# Antibody Fv mutations against a YruB-family glutaredoxin-like protein

The target was a bacterial glutaredoxin-like protein of the YruB family.

Target sequence: MEKVVVYSSDTCPYCVAAKDFLKENKVDFVEKNVTTDTEARNELIEKGYRGVPVIVVGDEEIVGFDKPRLESLLNL

Starting Fv, numbered sequentially along each chain: VH: QITLKESGPTLVKPTQTLTLTCTVSGFSLTSYGVNWIRQPPGKALEWLGVIWTLGLTSYNAAFMSRLTITKDNSKNQVVLTMNNMDPVDTATYYCARSFWINDISPFDYWGQGTLVTVSS VL: DIQMTQSPSSLSASVGDRVTITCKASQDISIELAWYQQKPGKAPKLLIYDADTRETGVPDRFSGSGYGTDFTFTISSLQPEDIATYFCQQYKSIPATFGQGTKLEIK

The predicted pose of the binder on its target:
Amino acid sequence: MEKVVVYSSDTCPYCVAAKDFLKENKVDFVEKNVTTDTEARNELIEKGYRGVPVIVVGDEEIVGFDKPRLESLLNL
Amino acid sequence: QITLKESGPTLVKPTQTLTLTCTVSGFSLTSYGVNWIRQPPGKALEWLGVIWTLGLTSYNAAFMSRLTITKDNSKNQVVLTMNNMDPVDTATYYCARSFWINDISPFDYWGQGTLVTVSS
Amino acid sequence: DIQMTQSPSSLSASVGDRVTITCKASQDISIELAWYQQKPGKAPKLLIYDADTRETGVPDRFSGSGYGTDFTFTISSLQPEDIATYFCQQYKSIPATFGQGTKLEIK
């Protein structure tokens, strides 16, 4: 039920790992690809981030693929 | 402030293995990817590869059969190893910090470079 | 691999001139293009990223534009200290690739 948003790019290996993890656990997510979506890239920069992935779970923002924290927030 | 510095041999014989060390200061290797790029005399720069924040690597397919990048986070060192050197590998070798932390990117800080000559 | 074709290969201009350099990508790279300045014997310096965004500390006379495959770098009023080789880099796909460079001289 928590909304999950993944800021990602096609060339980021940890982005692939994060998306694969969410898919394996059947977690629906919205991808915002900073390579092809200028608005998503600007959103990320305005938040003060210079890297991907950034994973938003409800009101929490996770910088990088922090698997233990993601498991905790998603009750996995 | 933020610095990168390449060190290692400047002369290597054909077939030998090149080992170069990039020593960084002013940032953590756990926070930024570090790249190796070379420039043959009079030619365009060639990206060799990168080691990402958690130790994964990505390599240029043209070099990947003989190229290894490793790091020691506690020593602030990134090491390039390139096997079976040939005179065409003569180039200035740079290490450079990724602008985007875990993605292919421009490079915002570069080392001064080190010229490696491969000859008999 | 994405090839970057840069033109001209060399350029001679006077102080105060407007200088324009182009890069063409062999396939669509959106805005993922950077421009560098490299002075003899020194490492490249990042000037422009994301096609049109100046890096911190880069003078206003340097600008970039473009989208897709065709990109332009401009020095609006050439200064003596701008003698260097300039080149572009794409970061859309691995491997990152670079233009051959444009050697800029002041006559």
């Amino acid at each position: 039920m928590e909304k999950v948003v993944v800021y990602s790019s096609d060339t980021c290996p940890y982005c692939v790992a994060a998306k694969d993890f969410l898919k394996e656990n059947k977690v629906d997510f919205v991808e915002k690809n900073v390579t092809t979506d200028t608005e998503a890239r600007n959103e990320l920069i305005e938040k003060g981030y210079r890297g991907v992935p950034v994973i938003v779970v409800g009101d929490e923002e996770i910088v990088g693929f922090d698997k233990p924290r993601l498991e905790s927030l998603l009750n996995l | 402030q933020i610095t990168l510095k390449e060190s290692g041999p400047t002369l290597v014989k054909p077939t030998q293995t090149l080992t170069l060390t990039c020593t960084v200061s002013g940032f953590s290797l756990t926070s930024y990817g570090v790249n190796w790029i070379r420039q043959p005399p009079g030619k365009a720069l060639e990206w060799l590869g990168v080691i990402w924040t958690l130790g994964l690597t990505s390599y240029n397919a043209a070099f990947m059969s003989r190229l290894t990048i490793t790091k020691d986070n506690s020593k602030n060192q990134v090491v390039l190893t390139m096997n079976n050197m040939d005179p065409v590998d003569t180039a200035t070798y740079y290490c450079a910090r990724s602008f985007w932390i875990n993605d292919i990117s421009p490079f915002d800080y570069w080392g001064q470079g080190t010229l490696v000559t491969v000859s008999s | 691999d994405i090839q970057m074709t840069q033109s001209p290969s060399s350029l001679s201009a006077s102080v105060g001139d407007r200088v324009t350099i182009t890069c063409k990508a062999s396939q669509d790279i959106s805005i993922e293009l950077a421009w560098y300045q490299q002075k003899p014997g020194k490492a490249p310096k990042l000037l422009i990223y994301d096609a049109d965004t100046r890096e911190t500390g880069v003078p206003d006379r340097f600008s970039g534009s473009g989208y897709g495959t065709d990109f332009t770098f401009t020095i609006s009023s050439l200064q003596p200290e701008d003698i260097a080789t300039y080149f572009c880099q794409q970061y859309k796909s691995i491997p990152a690739t670079f233009g051959q460079g444009t050697k800029l001289e002041i006559k």

All structures and binding effects here were computed predictions, not measurements.

## Light I31L

Light Ile31, in CDR-L1, only grazed target Arg41. Leucine was expected to leave affinity about unchanged, so the starting design remained the current lead. It rested against Arg41, but light Asp50 lost its packing there and heavy Trp100 left target Leu44, possibly cancelling any benefit.

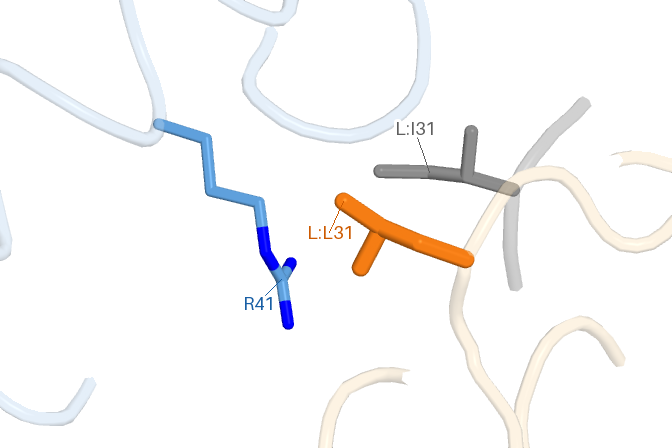
Light I31L beside target Arg41, with the old side chain gray, the new one orange and target residues blue. The close-ups each come from a single predicted structure, whose polar contacts are dashed; only those that persist from model to model count as bonds in the text.

## Heavy L56F, heavy D108R and light I31N

Heavy Leu56 lay against target Pro13 and Tyr14, heavy Asp108 formed a salt bridge with target Arg50, and light Ile31 skimmed target Arg41. The combination was expected to reduce affinity and was dropped. No reliable pose emerged. Repulsion between the new arginine and target Arg50 is plausible, but that mutation was not tested alone.

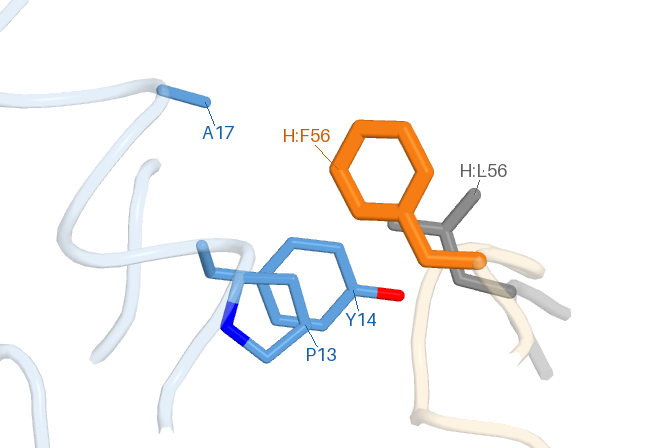
Heavy L56F with target Pro13, Tyr14 and Ala17.

## Heavy D103G

In CDR-H3, heavy Asp103 hydrogen-bonded to target Ser9 and Thr11 and packed against Thr11 and Cys12. Glycine reduced the expected affinity. The complex could not be modelled confidently, but removing a carboxylate suited to two hydroxyl-bearing residues probably cost a polar anchor.

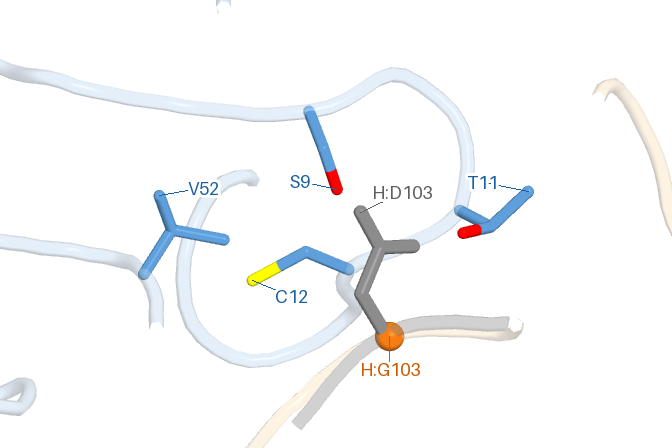
Heavy D103G with target Ser9, Thr11, Cys12 and Val52.

## Heavy W52Y, light S30Y and light I31Y

Heavy Trp52, in CDR-H2, covered target Pro13 and Tyr14, while light Ser30 and Ile31 scarcely reached target Thr35 and Arg41, respectively. This variant was expected to enhance affinity and became the current lead.

Heavy Tyr52 kept the same partners. Light Tyr30 packed against target Thr35 and Thr36, while light Tyr31 met target Thr35, Thr38 and Arg41 and hydrogen-bonded to the Val34 backbone. Heavy Leu56 and Ile101 gained backbone hydrogen bonds to target Tyr14 and Val52, respectively. The larger light-chain rings may have filled unused space, though no single mutation can take the credit.

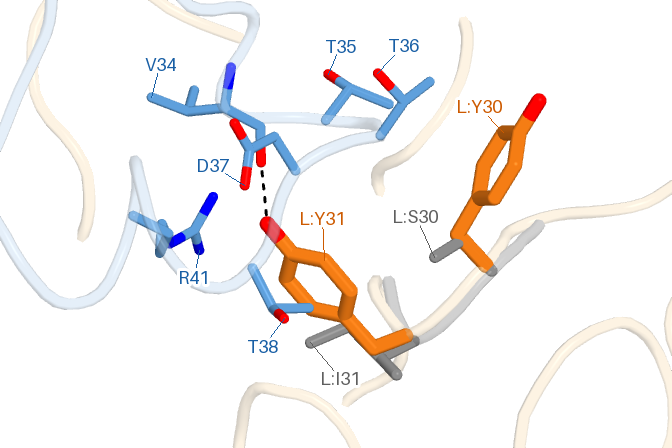
Light S30Y and I31Y along target Val34 to Thr38 and Arg41.

## Heavy L54I

Heavy Leu54, in CDR-H2, engaged target Tyr14 through packing and a backbone hydrogen bond. Isoleucine was expected to reduce affinity sharply. With no dependable pose, the cause is uncertain, but branching next to the backbone may have disturbed the loop.

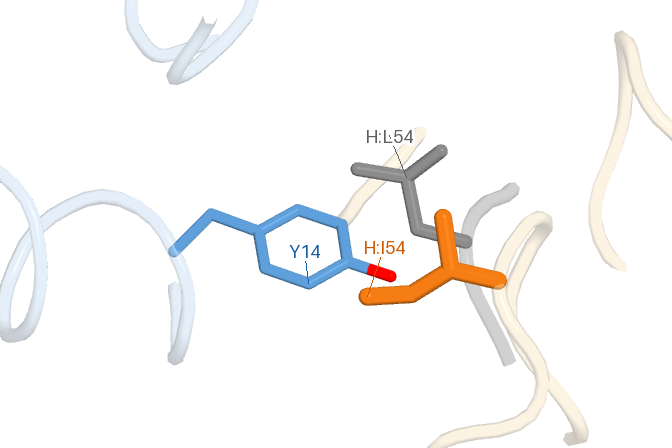
Heavy L54I beside target Tyr14.

## Heavy F99D, heavy D103S and light D50I

Heavy Phe99 leaned on target Arg50, heavy Asp103 bonded to target Ser9 and Thr11, and light Asp50 formed a salt bridge with target Arg41. Together, the mutations were expected to reduce affinity greatly. The binding geometry was unresolved, so lost aromatic packing, hydrogen bonding or charge pairing could each have contributed.

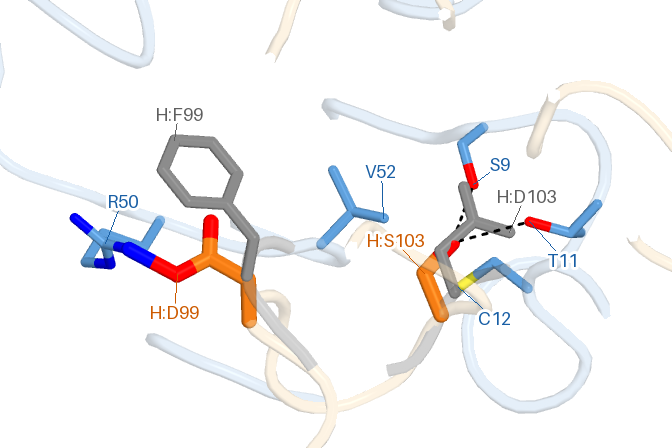
Heavy D103S and F99D with target Ser9, Thr11, Cys12, Arg50 and Val52.

## Light D50R

This mutation reversed the charge of light Asp50, the CDR-L2 partner of target Arg41. Expected affinity fell, and the current lead stood. The arginine settled against target Thr38 without the salt bridge, and light Tyr31 lost its hold on target Val34 and Arg41. A positive charge near Arg41 probably unsettled the neighbouring contacts.

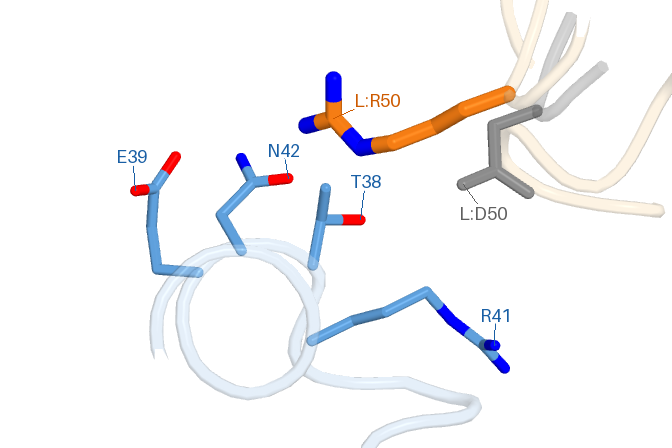
Light D50R with target Thr38, Glu39, Arg41 and Asn42.

## Light E32H

Light Glu32, in CDR-L1, touched target Thr35 and made another salt bridge with Arg41. Histidine was expected to enhance affinity greatly and joined the three tyrosines in the current lead.

It gave up the salt bridge, kept the packing and hydrogen-bonded to the target Thr35 backbone. Heavy Trp100 also shifted from target Leu44 and Gly51 to Ile45. With light Asp50 already pairing with target Arg41, a second acid may have been worth less than a compact ring able to donate a hydrogen bond.

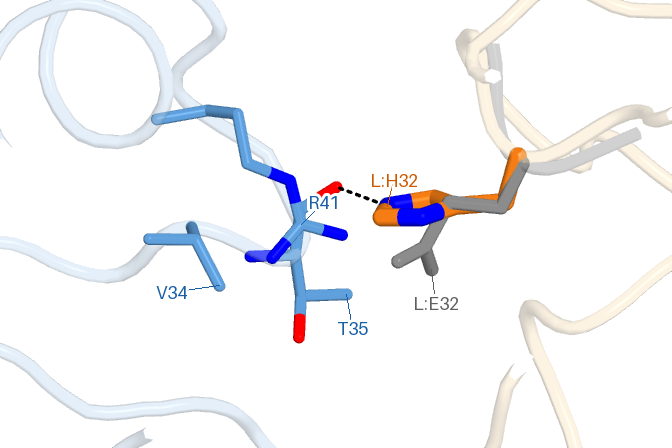
Light E32H with target Val34, Thr35 and Arg41.

## Heavy N102F, heavy D103Y and light D50Y

Heavy Asn102 contacted target Tyr14, heavy Asp103 bonded to target Ser9 and Thr11, and light Asp50 paired with target Arg41. Making all three aromatic was expected to reduce affinity severely. No trustworthy pose resulted, perhaps because bulky rings crowded sites suited to small polar groups.

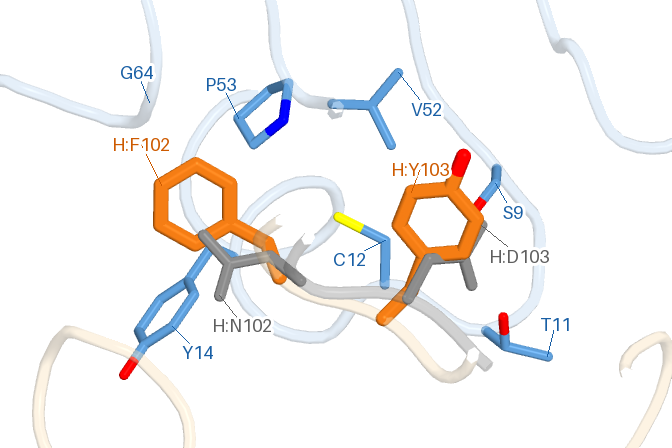
Heavy D103Y and N102F with target residues including Ser9, Thr11, Tyr14 and Val52.

## Light Y30K

Light Tyr30 rested on target Thr36. A large reduction in affinity was predicted for lysine. It only brushed target Thr35 and Thr36, and extra packing by heavy Trp100 and light Asp50 did not compensate. A flexible, charged chain was probably a poor substitute for a flat ring.

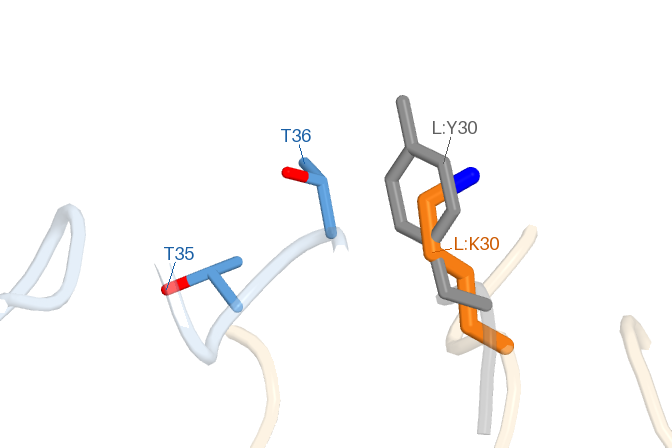
Light Y30K with target Thr35 and Thr36.

## Heavy L54I with light His32 present

In the updated lead, heavy Leu54 still packed against target Tyr14 and bonded to it through the backbone. Isoleucine was again expected to reduce affinity greatly. It kept the packing but lost the hydrogen bond, while heavy Tyr52 left target Tyr14 and heavy Leu56 left target Pro13. This suggested that side-chain shape here influenced how the whole loop sat.

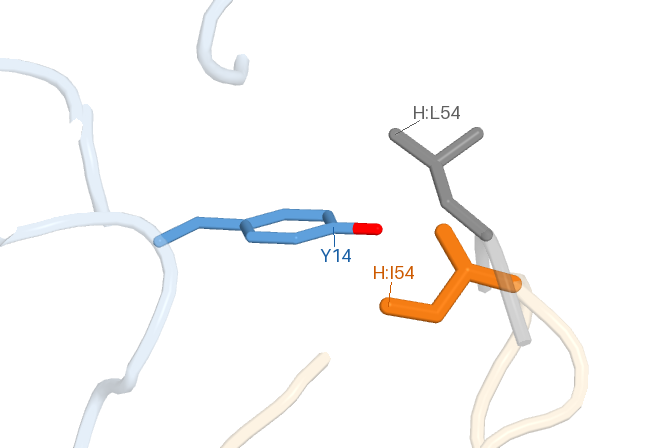
Heavy L54I next to target Tyr14.

## Light Y30F

This mutation removed the hydroxyl from light Tyr30, which lay against target Thr36. Predicted affinity was essentially unchanged, and tyrosine stayed. Phenylalanine preserved the contact, implying that the ring mattered more than the hydroxyl.

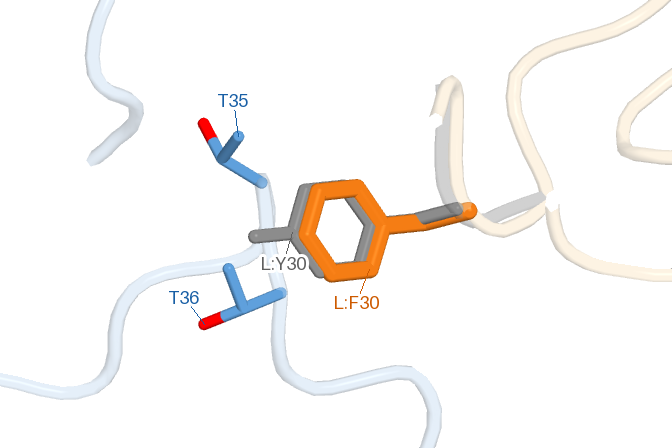
Light Y30F with target Thr35 and Thr36.

## Heavy I101W

Heavy Ile101, in CDR-H3, made backbone-to-backbone hydrogen bonds with target Arg50 and Val52 and packed against Arg50. Tryptophan was expected to reduce affinity. It reached further, to target Tyr49, Gly51 and Val63, but the Val52 bond disappeared, as did heavy Asp103's packing there. The added bulk may have pulled the backbones out of alignment.

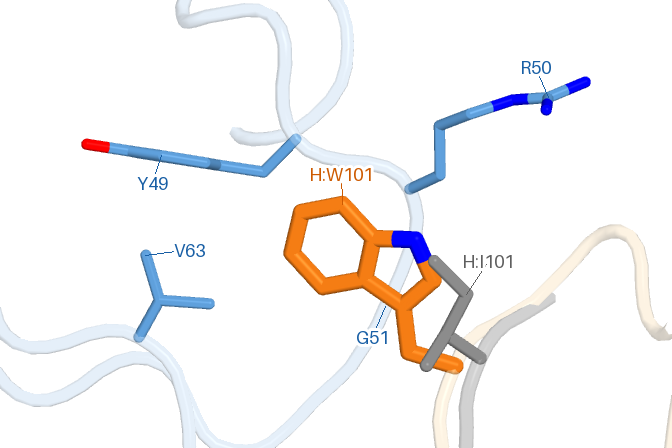
Heavy I101W with target Tyr49, Arg50, Gly51 and Val63.

## Heavy F99I, heavy D103G and light H32N

Heavy Phe99 contacted target Arg50, heavy Asp103 bonded to target Ser9 and Thr11, and light His32 engaged target Thr35. The variant was expected to reduce affinity and was not kept.

Heavy Ile99 hardly reached target Arg50, heavy Gly103 lacked the aspartate's hydrogen bonds, and light Asn32 kept the backbone bond without the packing. Heavy Asp108 also lost its salt bridge. These losses apparently outweighed gains such as a bond from heavy Asn102 to the target Val52 backbone.

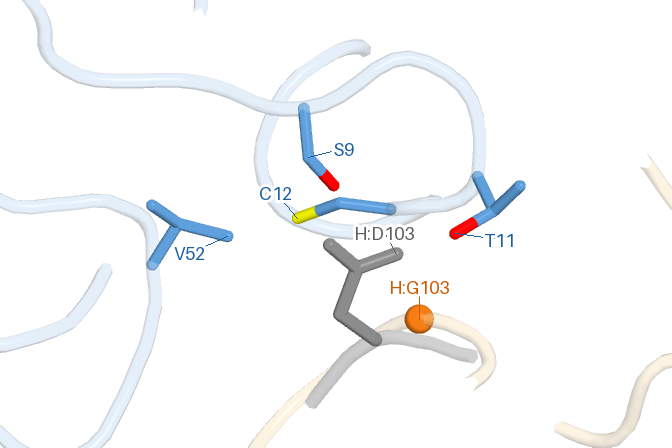
Heavy D103G near target Ser9, Thr11, Cys12 and Val52.

## Heavy T53E, heavy I101V and light Y30S

Heavy Thr53 grazed target Tyr14, heavy Ile101 paired with target Arg50 and Val52, and light Tyr30 covered target Thr36. Expected affinity dropped steeply, leaving the current lead in place. No credible pose was available to explain why, although losing the light-chain ring may have contributed.

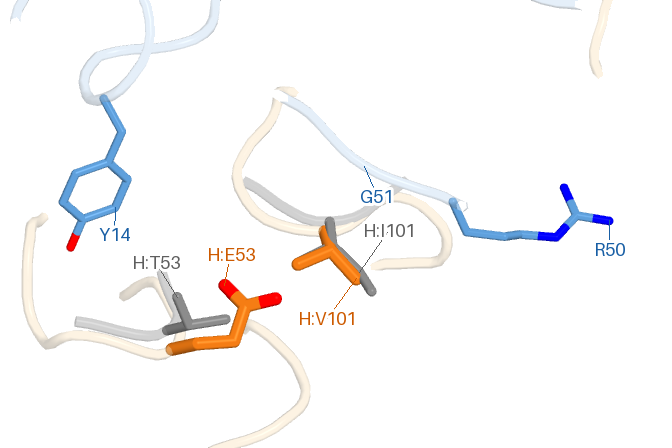
Heavy I101V and T53E with target Tyr14, Arg50 and Gly51.

## The final design and what the predictions favored

The best design carried heavy W52Y and light S30Y, I31Y and E32H. Together they were expected to enhance affinity greatly over the start, with moderate confidence in the modelled interface.

Final Fv: VH: QITLKESGPTLVKPTQTLTLTCTVSGFSLTSYGVNWIRQPPGKALEWLGVIYTLGLTSYNAAFMSRLTITKDNSKNQVVLTMNNMDPVDTATYYCARSFWINDISPFDYWGQGTLVTVSS VL: DIQMTQSPSSLSASVGDRVTITCKASQDIYYHLAWYQQKPGKAPKLLIYDADTRETGVPDRFSGSGYGTDFTFTISSLQPEDIATYFCQQYKSIPATFGQGTKLEIK

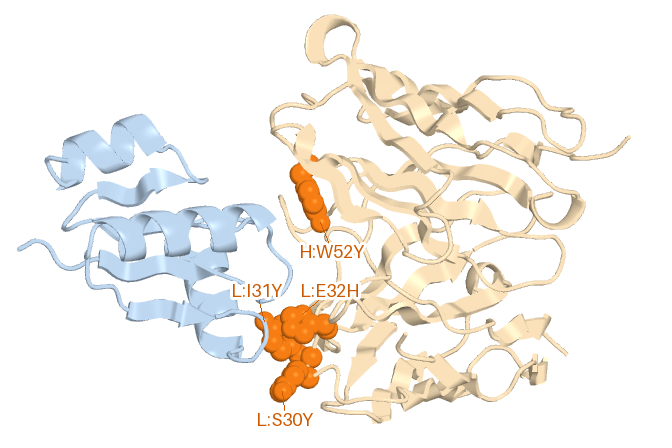
The final complex, with the target pale blue, the binder pale orange and side chains that differ from the start as orange spheres.

Along target Val34 to Arg41, the predictions favored rings in CDR-L1: tyrosine or phenylalanine at light 30, histidine at light 32 and, less certainly because it arrived with other mutations, tyrosine at light 31. They also favored keeping light Asp50 opposite target Arg41.

On the heavy chain, they favored Leu54 against target Tyr14, Ile101 paired with the backbone of target Arg50 and Val52, and Asp103 beside target Ser9 and Thr11. Heavy Phe99 and Asp108 flanked target Arg50, but were changed only in combinations.

The predictions argued against positive charge at light 30 or 50, beta branching at heavy 54, a bulky ring at heavy 101 and removal of the heavy 103 carboxylate. Extra contact area appeared unhelpful when it cost a backbone hydrogen bond.